# Changing a nanobody's loops against shikimate kinase

The target, shikimate kinase from Rhodospirillales: MADFPAQQVDLKNLKPVVMIGLMGAGKSRIGRELATRLDLPFVDADDEIVEAAGCSISDIFELYGEEAFRDVEKRVIFRLLEDKGTIISTGGGAFMNAEIRQAIADQGISIWLRADLNILVERTGRRSGRPLLENGDPKLILQGLIEERYPVYAEADIVVESQEVPIEDTVDETEKALENFIANELNNE

The starting nanobody: QVQLQESGGGLVQAGGSLRLSCAASGNTFRIHVMGWYRQAPGKERELVASINRNGNTDYADSVKGRFTISRDNAKNTVYLQMNSLKPEDTAVYYCAAVTLLGGLGGSDFKNAKQYWGQGTQVTVSS

The two are predicted to dock like this:
């Protein structure tokens, strides 16, 4: 087993780790398991938005509009970034906001869980209980999102491939990538 | 928060052509996919064609090679060019749009919303 260099760094003082990616990439599942391995809290930013607003995200859009939602999303993420030693999962659109992206670059460590289109389509199709479009247009939605967002997601500090492998293998790769990133930051001080 | 307005339906002879348009208004920059569905009397509504913001398309097998979907992102408008029309194409044609609200974690589409137009009649006579 490789030694985790964060043992020389108090993980409770580590910058928050922010999981980034499209729906179906495994942000929450991988993030929770990573948090368990590191003995750190896991926080889902979308749950925090729902708590702060007192209603669902769909309700925020319907009652107050998109700009209000994006303001709440930004404020919640800025607050979560103040908490050291946490693993944070974000919604797929959050990293597209340049202010959020800059704040994460300054105050956190971003990990992009990248997945190919076919994997995302399979995973999102399994969980949809609602007909989004009657012929299941998840593919066209995801294809468009990949083309629009992956160039921006590539600005993340760390990229980990989310493949059709046991979840433990992806968590292992994520943990190792984080370990290497932390080690490199220490060497550059 | 998205309103869809179809136009271009009507009566046409078999073998003829028709072009449908659908203009979207409201919160349109979040529209990821637009498309056309149709419903004949006594039948279920079925997908005809869909297109994403980047121009990738999907077609029902029954219309491939005859129908072409296109999109003008600057006008937030989707078009359906229908050639070689058959009596079986007779239906009410509905414009649809899908928005993705974003902001949620997890791995599903539960925050996507689908909007419908009011429909336009296409009748193809023998």
């Amino acid at each position: 087993m490789a030694d985790f260099p964060a043992q020389q760094v108090d993980l409770k003082n580590l910058k928050p780790v922010v999981m980034i990616g499209l729906m179906g990439a495994g942000k929450s599942r991988i993030g929770r398991e990573l948090a368990t391995r590191l003995d750190l809290p896991f926080v889902d930013a979308d749950d925090e938005i729902v708590e702060a607003a007192g209603c669902s995200i769909s309700d925020i859009f319907e009652l107050y509009g998109e700009e209000a939602f994006r303001d709440v999303e930004k404020r919640v993420i800025f607050r979560l970034l103040e908490d050291k030693g946490t693993i944070i999962s974000t919604g797929g659109g959050a990293f597209m906001n340049a202010e959020i992206r800059q704040a994460i670059a300054d105050q956190g460590i971003s990990i992009w869980l990248r997945a190919d289109l076919n994997i995302l389509v399979e995973r999102t199709g399994r969980r949809s209980g609602r007909p989004l479009l009657e012929n299941g247009d998840p593919k066209l939605i995801l294809q468009g999102l990949i083309e629009e967002r992956y160039p921006v997601y590539a600005e993340a500090d760390i990229v980990v491939e989310s493949q059709e492998v046991p979840i433990e293998d992806t968590v292992d790769e994520t943990e190792k990538a984080l370990e290497n990133f932390i080690a490199n930051e220490l060497n550059n001080e | 928060q998205v309103q869809l307005q179809e136009s271009g339906g009507g009566l046409v002879q078999a073998g003829g052509s028709l072009r449908l348009s659908c203009a979207a208004s409201g919160n349109t920059f979040r529209i990821h996919v637009m498309g056309w569905y149709r419903q004949a009397p006594g039948k279920e509504r079925e997908l005809v064609a869909s297109i994403n913001r980047n121009g990738n398309t999907d077609y029902a097998d029954s219309v491939k090679g005859r129908f072409t979907i296109s999109r003008d992102n600057a006008k937030n408008t989707v078009y359906l060019q229908m050639n070689s029309l058959k009596p079986e194409d007779t239906a009410v044609y509905y414009c649809a749009a899908v928005t993705l609200l974003g902001g949620l974690g997890g791995s599903d589409f539960k925050n996507a919303k689908q909007y419908w137009g009011q429909g336009t009649q296409v009748t193809v006579s023998s």

Numbering is sequential along each chain, not an antibody scheme. All structures and binding effects here are computed, and none is measured.

The site has a hydrophobic patch, including target Met23, Leu132, Leu140 and Ile141, bordered by charged residues. Nanobody Phe109 in CDR3 and Val33 in CDR1 rest on this patch. CDR2 follows the target helix from Leu140 to Glu148, while CDR3 also reaches target Asp46 and Phe61. Each variant is compared with the template, the best design so far.

## N52H

Asn52 in CDR2 lies against target Leu140 and hydrogen-bonds to its backbone. With histidine, predicted affinity decreases sharply. The complex can no longer be modelled confidently, so the reason is uncertain, but the larger ring may not fit so close to the helix. Asn52 stays.

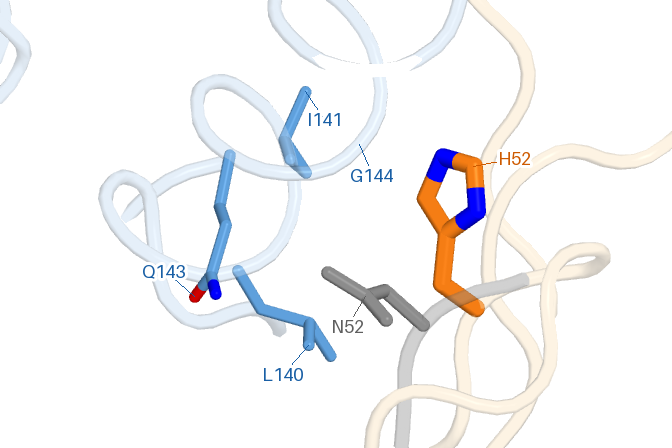
N52H near target Leu140, Ile141, Gln143 and Gly144, with the old side chain gray, the new one orange and target residues blue. These views use one predicted model apiece and draw its polar contacts as dashes; the text counts only contacts that most of the models share.

## H32Q/L104G

His32 in CDR1 grazes target Leu145, while Leu104 in CDR3 contacts target Asp46 and makes a backbone hydrogen bond to it. Computed binding is about level, and the template stands. Gln32 meets target Ile141, but Gly104 has no lasting contact, so a gain may offset a loss.

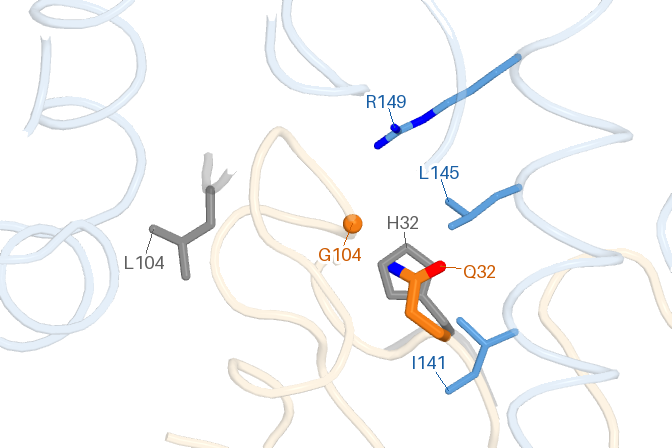
H32Q/L104G near target Ile141, Leu145 and Arg149, with the old binder overlaid on the new pose.

## S107D

Ser107 in CDR3 sits against target Met23 and hydrogen-bonds to target Arg127. Predicted binding is stronger with aspartate, and this variant becomes the template. Asp107 keeps the Met23 contact and forms a salt bridge with target Lys27. A carboxylate probably suits this basic neighbourhood enough to outweigh the loss of nanobody Arg53's bridge to target Glu148.

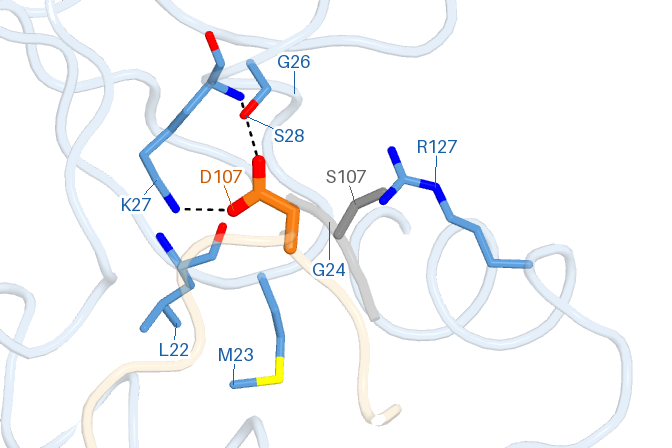
S107D among target Met23, Lys27 and Arg127.

## N56D

Asn56 in CDR2 rests on target Gln143. Computed binding goes down, so the change is dropped. Asp56 keeps that contact but brings negative charge near target Glu147, making repulsion the likely cost. Nanobody Leu101 also loses contact with target Ser58.

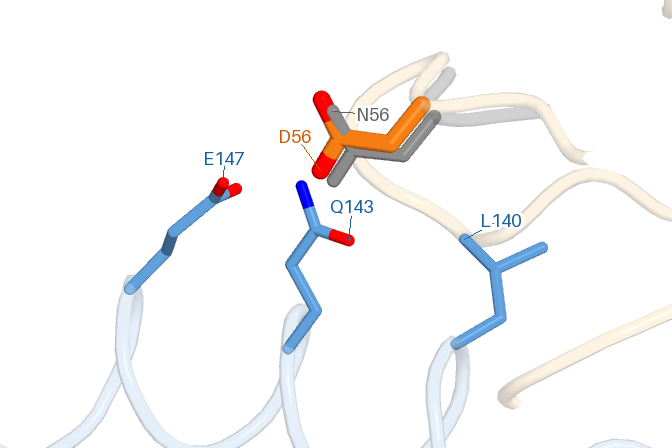
N56D beside target Leu140, Gln143 and Glu147.

## G105R

The backbone of Gly105 in CDR3 hydrogen-bonds to target Asp46. With arginine, predicted affinity decreases, and glycine stays.

The new contacts look attractive: Arg105 forms salt bridges with target Asp46 and Glu73 and lies against Phe69 and Gly91. Elsewhere, the backbone of nanobody Leu104 bonds to target Arg149, while nanobody Leu100 leaves target Ile141. Rearranging the loop may cost more than the bridges return.

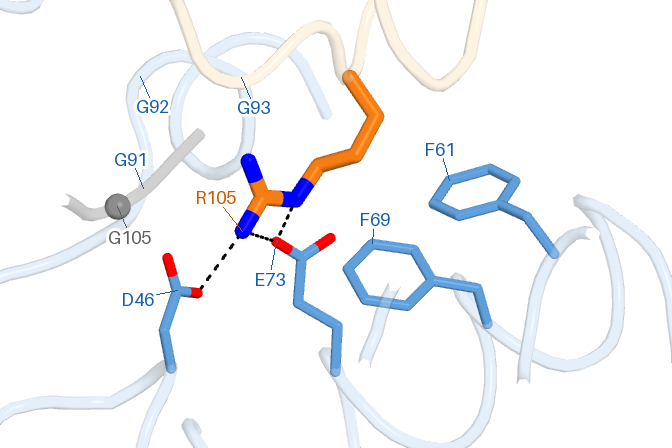
G105R near target Asp46, Phe69, Glu73 and Gly91, with the old binder overlaid on the new pose.

## F29M

Phe29 in CDR1 only brushes target Glu66. Methionine leaves predicted binding essentially unchanged and is not kept. Met29 finds no steady partner, suggesting a peripheral position. Nanobody Arg53 regains its bridge to target Glu148 and nanobody Val98 meets target Asn135, without evident benefit.

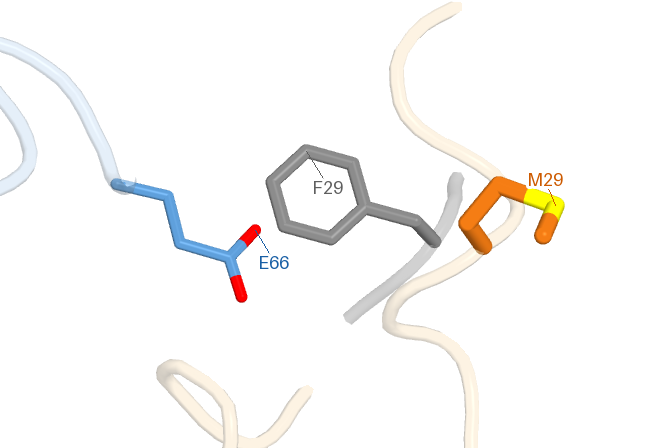
F29M beside target Glu66.

## H32Q/N54V

Nanobody His32 grazes target Leu145, and Asn54 in CDR2 hydrogen-bonds to target Glu147. Predicted affinity increases, and both changes join S107D in the template.

Gln32 settles against target Ile141, which nanobody Leu100 no longer contacts. Val54 lies on target Glu147 and Glu148, plausibly using the nonpolar stems of their side chains. Salt bridges form from nanobody Arg53 to target Glu148 and from nanobody Asp107 to target Arg149. Better seating along this helix may explain the gain, but neither change is tested alone.

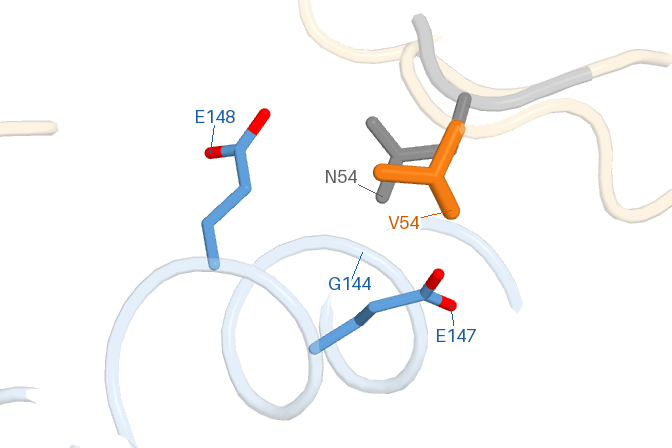
N54V beside target Gly144, Glu147 and Glu148.

## F29S/V98I

In this template, nanobody Phe29 rests on target Glu66, and Val98 in CDR3 on target Ile141. Computed binding hardly moves, and neither change is kept. Ser29 only skims Glu66, while Ile98 preserves the Ile141 contact. Nanobody Asp108 reaches target Met23, perhaps offsetting nanobody Asp107's lost bonds to target Gly92 and Arg149.

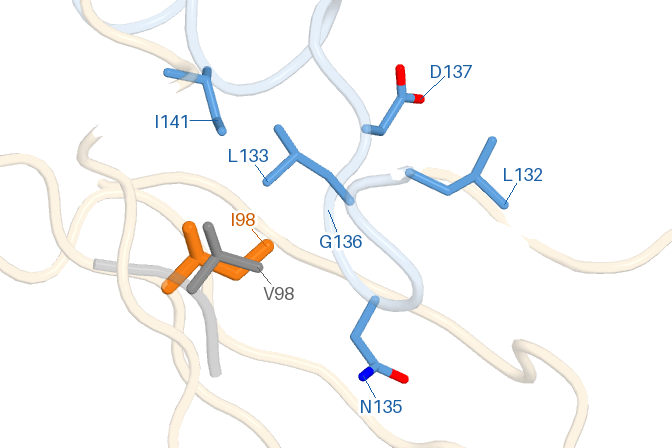
V98I near target Leu132, Leu133, Asn135 and Ile141.

## V98I

Nanobody Val98, against target Ile141, now changes alone. Predicted affinity is again similar, so valine stays. Ile98 additionally reaches target Leu132, Leu133 and Asp137. There seems to be room for the extra carbon, but little reward for filling it.

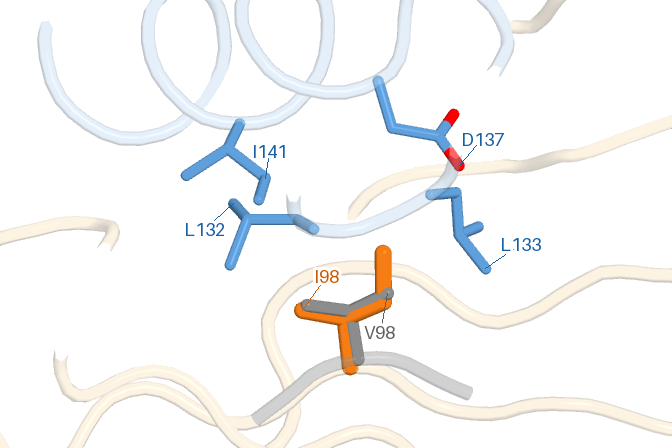
V98I among target Leu132, Leu133, Asp137 and Ile141.

## F29S/G103S

Nanobody Phe29 contacts target Glu66, and Gly103 in CDR3 brushes target Gly93 and Arg149. The pair makes no clear difference to predicted binding and is set aside. Each serine touches the same partners lightly, so small side chains appear tolerated, although nanobody Asp107 loses its hydrogen bond to target Gly92.

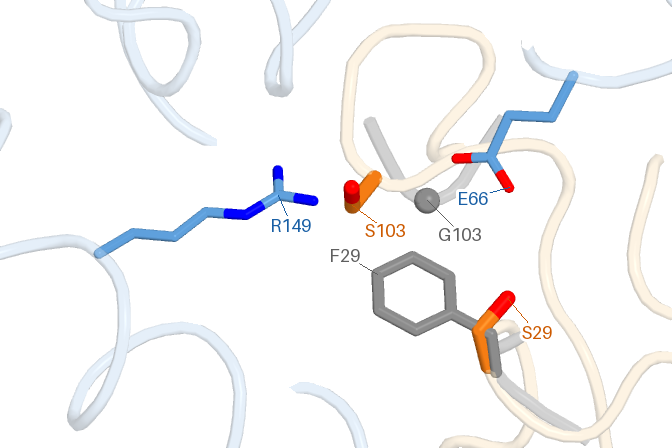
F29S/G103S with target Glu66 and Arg149.

## G102P

Gly102 in CDR3 makes glancing contact with target Phe61. With proline, computed binding holds steady, and the template stands. The ring meets target Phe61 and Phe69, nanobody Tyr37 bonds to the backbone of target Asn135, and nanobody Leu104 reaches target Ile57. Losing the bond from nanobody Asp107 to target Gly92 may cancel these gains.

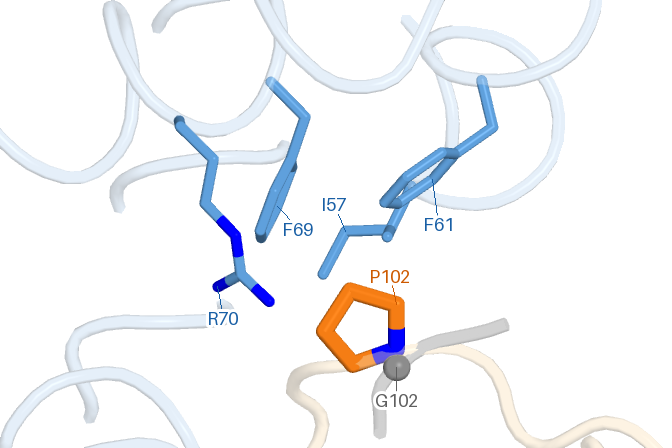
G102P near target Ile57, Phe61, Phe69 and Arg70.

## K110S

Lys110 in CDR3 has no persistent target contact. Predicted affinity stays about the same, and lysine remains. Ser110 is equally unengaged. Nanobody Leu104 gains contacts with target Met23, Leu145 and Arg149, possibly balancing nanobody Asp107's lost bonds to target Gly92 and Arg149.

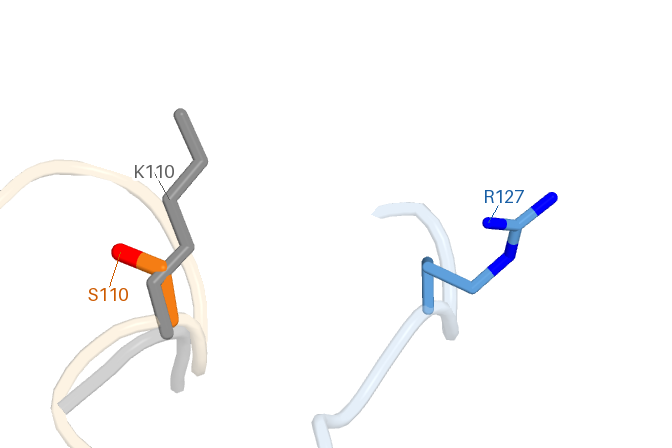
K110S with target Arg127.

## L104G

Nanobody Leu104 only skims target Arg70, Glu73, Gly93 and Ala94 in the template. Removing its side chain has little effect on computed binding, and the change is not kept. The Gly104 backbone hydrogen-bonds to target Glu73, which may replace what little leucine supplies.

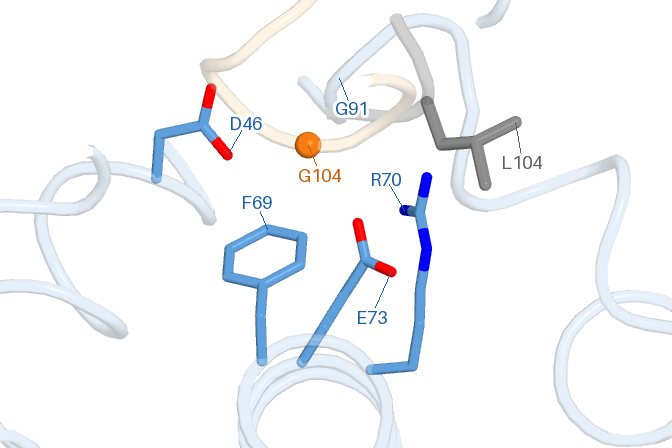
L104G near target Asp46, Arg70 and Glu73, with the old binder overlaid on the new pose.

## G103Q/A112F

In CDR3, Gly103 brushes target Gly93 and Arg149, and Ala112 brushes target Leu132. Predicted binding is weaker, so both changes are dropped.

Gln103 contacts target Phe69 and Gly93, bonding to the latter's backbone, and Phe112 meets target Met23, Leu132 and Ile141. However, nanobody Leu101 leaves target Phe61, and nanobody Asp107 trades its bonds to target Gly92 and Arg149 for one to Gly26. Bulk at either position may displace the loop.

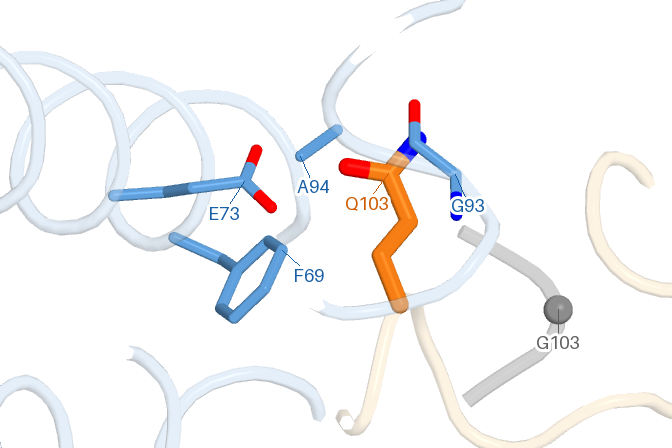
G103Q near target Phe69, Glu73 and Gly93, with the old binder overlaid on the new pose.

## L101A

Leu101 in CDR3 lies against target Ser58 and Phe61. Alanine gives comparable predicted affinity and is not adopted. It retains only the Ser58 contact, suggesting that reaching Phe61 from here adds little.

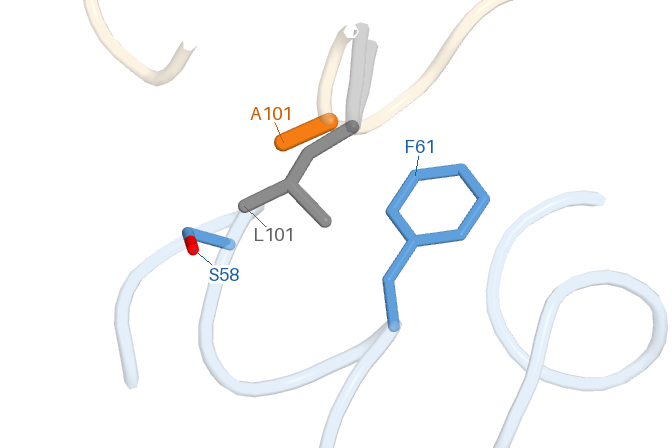
L101A beside target Ser58 and Phe61.

## D107S/F109M

Nanobody Asp107 contacts target Met23, hydrogen-bonds to the Gly92 backbone and pairs with Arg149. Nanobody Phe109 nestles among target Met23, Thr124, Leu132, Pro138, Ile141 and Leu142. Computed binding goes down, and the template stands.

Ser107 has no stable contact, and Met109 occupies the same pocket without reaching target Leu142. New contacts from nanobody Gly103, Leu104 and Asp108 do not compensate. Lost charge pairing, poorer pocket filling or both could be responsible.

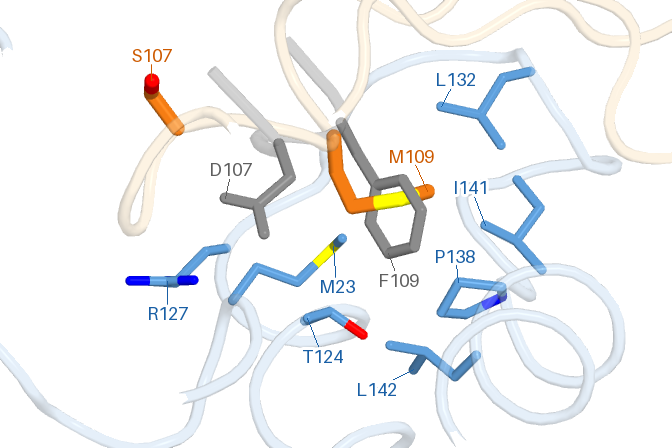
D107S/F109M among target Met23, Arg127, Leu132, Ile141 and Leu142.

## R30I/S50A

Arg30 in CDR1 leans on target Phe61, and Ser50 in CDR2 grazes target Leu140. Predicted binding is much the same, and neither change is kept. Ile30 and Ala50 touch those respective partners only lightly, while nanobody Asn56 gains a hydrogen bond to target Glu147. Neither original side chain appears essential.

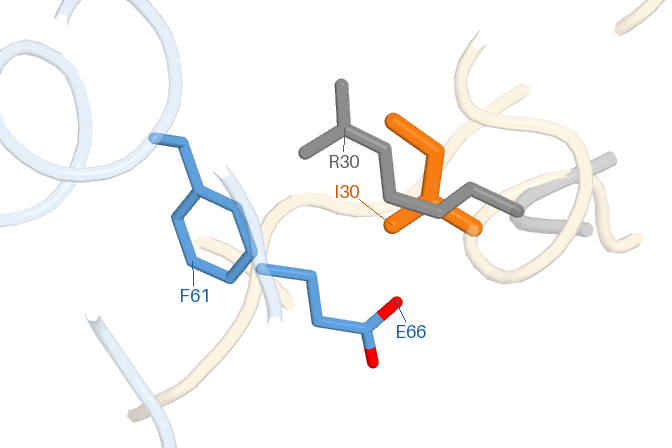
R30I near target Phe61 and Glu66.

## What the predictions favor

The best design carries H32Q/N54V/S107D: QVQLQESGGGLVQAGGSLRLSCAASGNTFRIQVMGWYRQAPGKERELVASINRVGNTDYADSVKGRFTISRDNAKNTVYLQMNSLKPEDTAVYYCAAVTLLGGLGGDDFKNAKQYWGQGTQVTVSS

Its predicted binding is stronger than the starting nanobody's, with moderate confidence in the modelled interface.

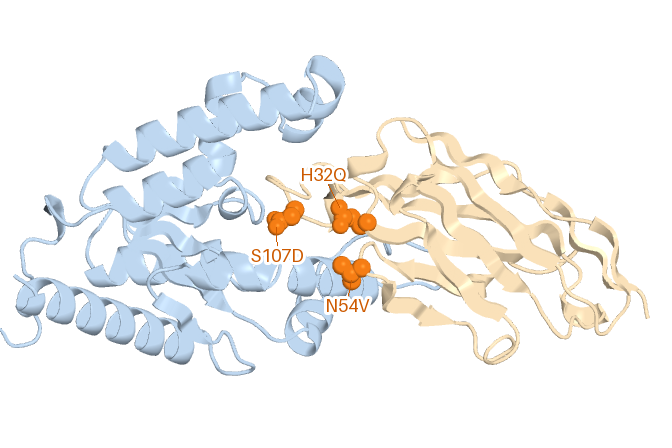
The final complex, with the target pale blue, the nanobody pale orange and the side chains changed by H32Q/N54V/S107D as orange spheres.

In CDR3, the predictions favor a carboxylate at position 107, within reach of target Lys27 or Arg149. This is the only gain traced to a single change. Beside it, nanobody Phe109 fills a hydrophobic pocket, though its contribution is never isolated.

Along the target helix from Leu140 to Glu148, they favor the compact amide of nanobody Asn52, together with the Gln32/Val54 pair. Nanobody Val33 adds nonpolar contact and Arg53 a salt bridge, both untested. Nanobody positions 29, 30, 50, 98, 101, 102, 104 and 110 tolerate the replacements tried.

The changes to avoid are histidine at 52, negative charge at 56 near target Glu147, arginine at 105, and the pairs G103Q/A112F and D107S/F109M. Extra contacts from larger CDR3 side chains do not by themselves raise predicted affinity, perhaps because the loop often gives up other contacts to make them.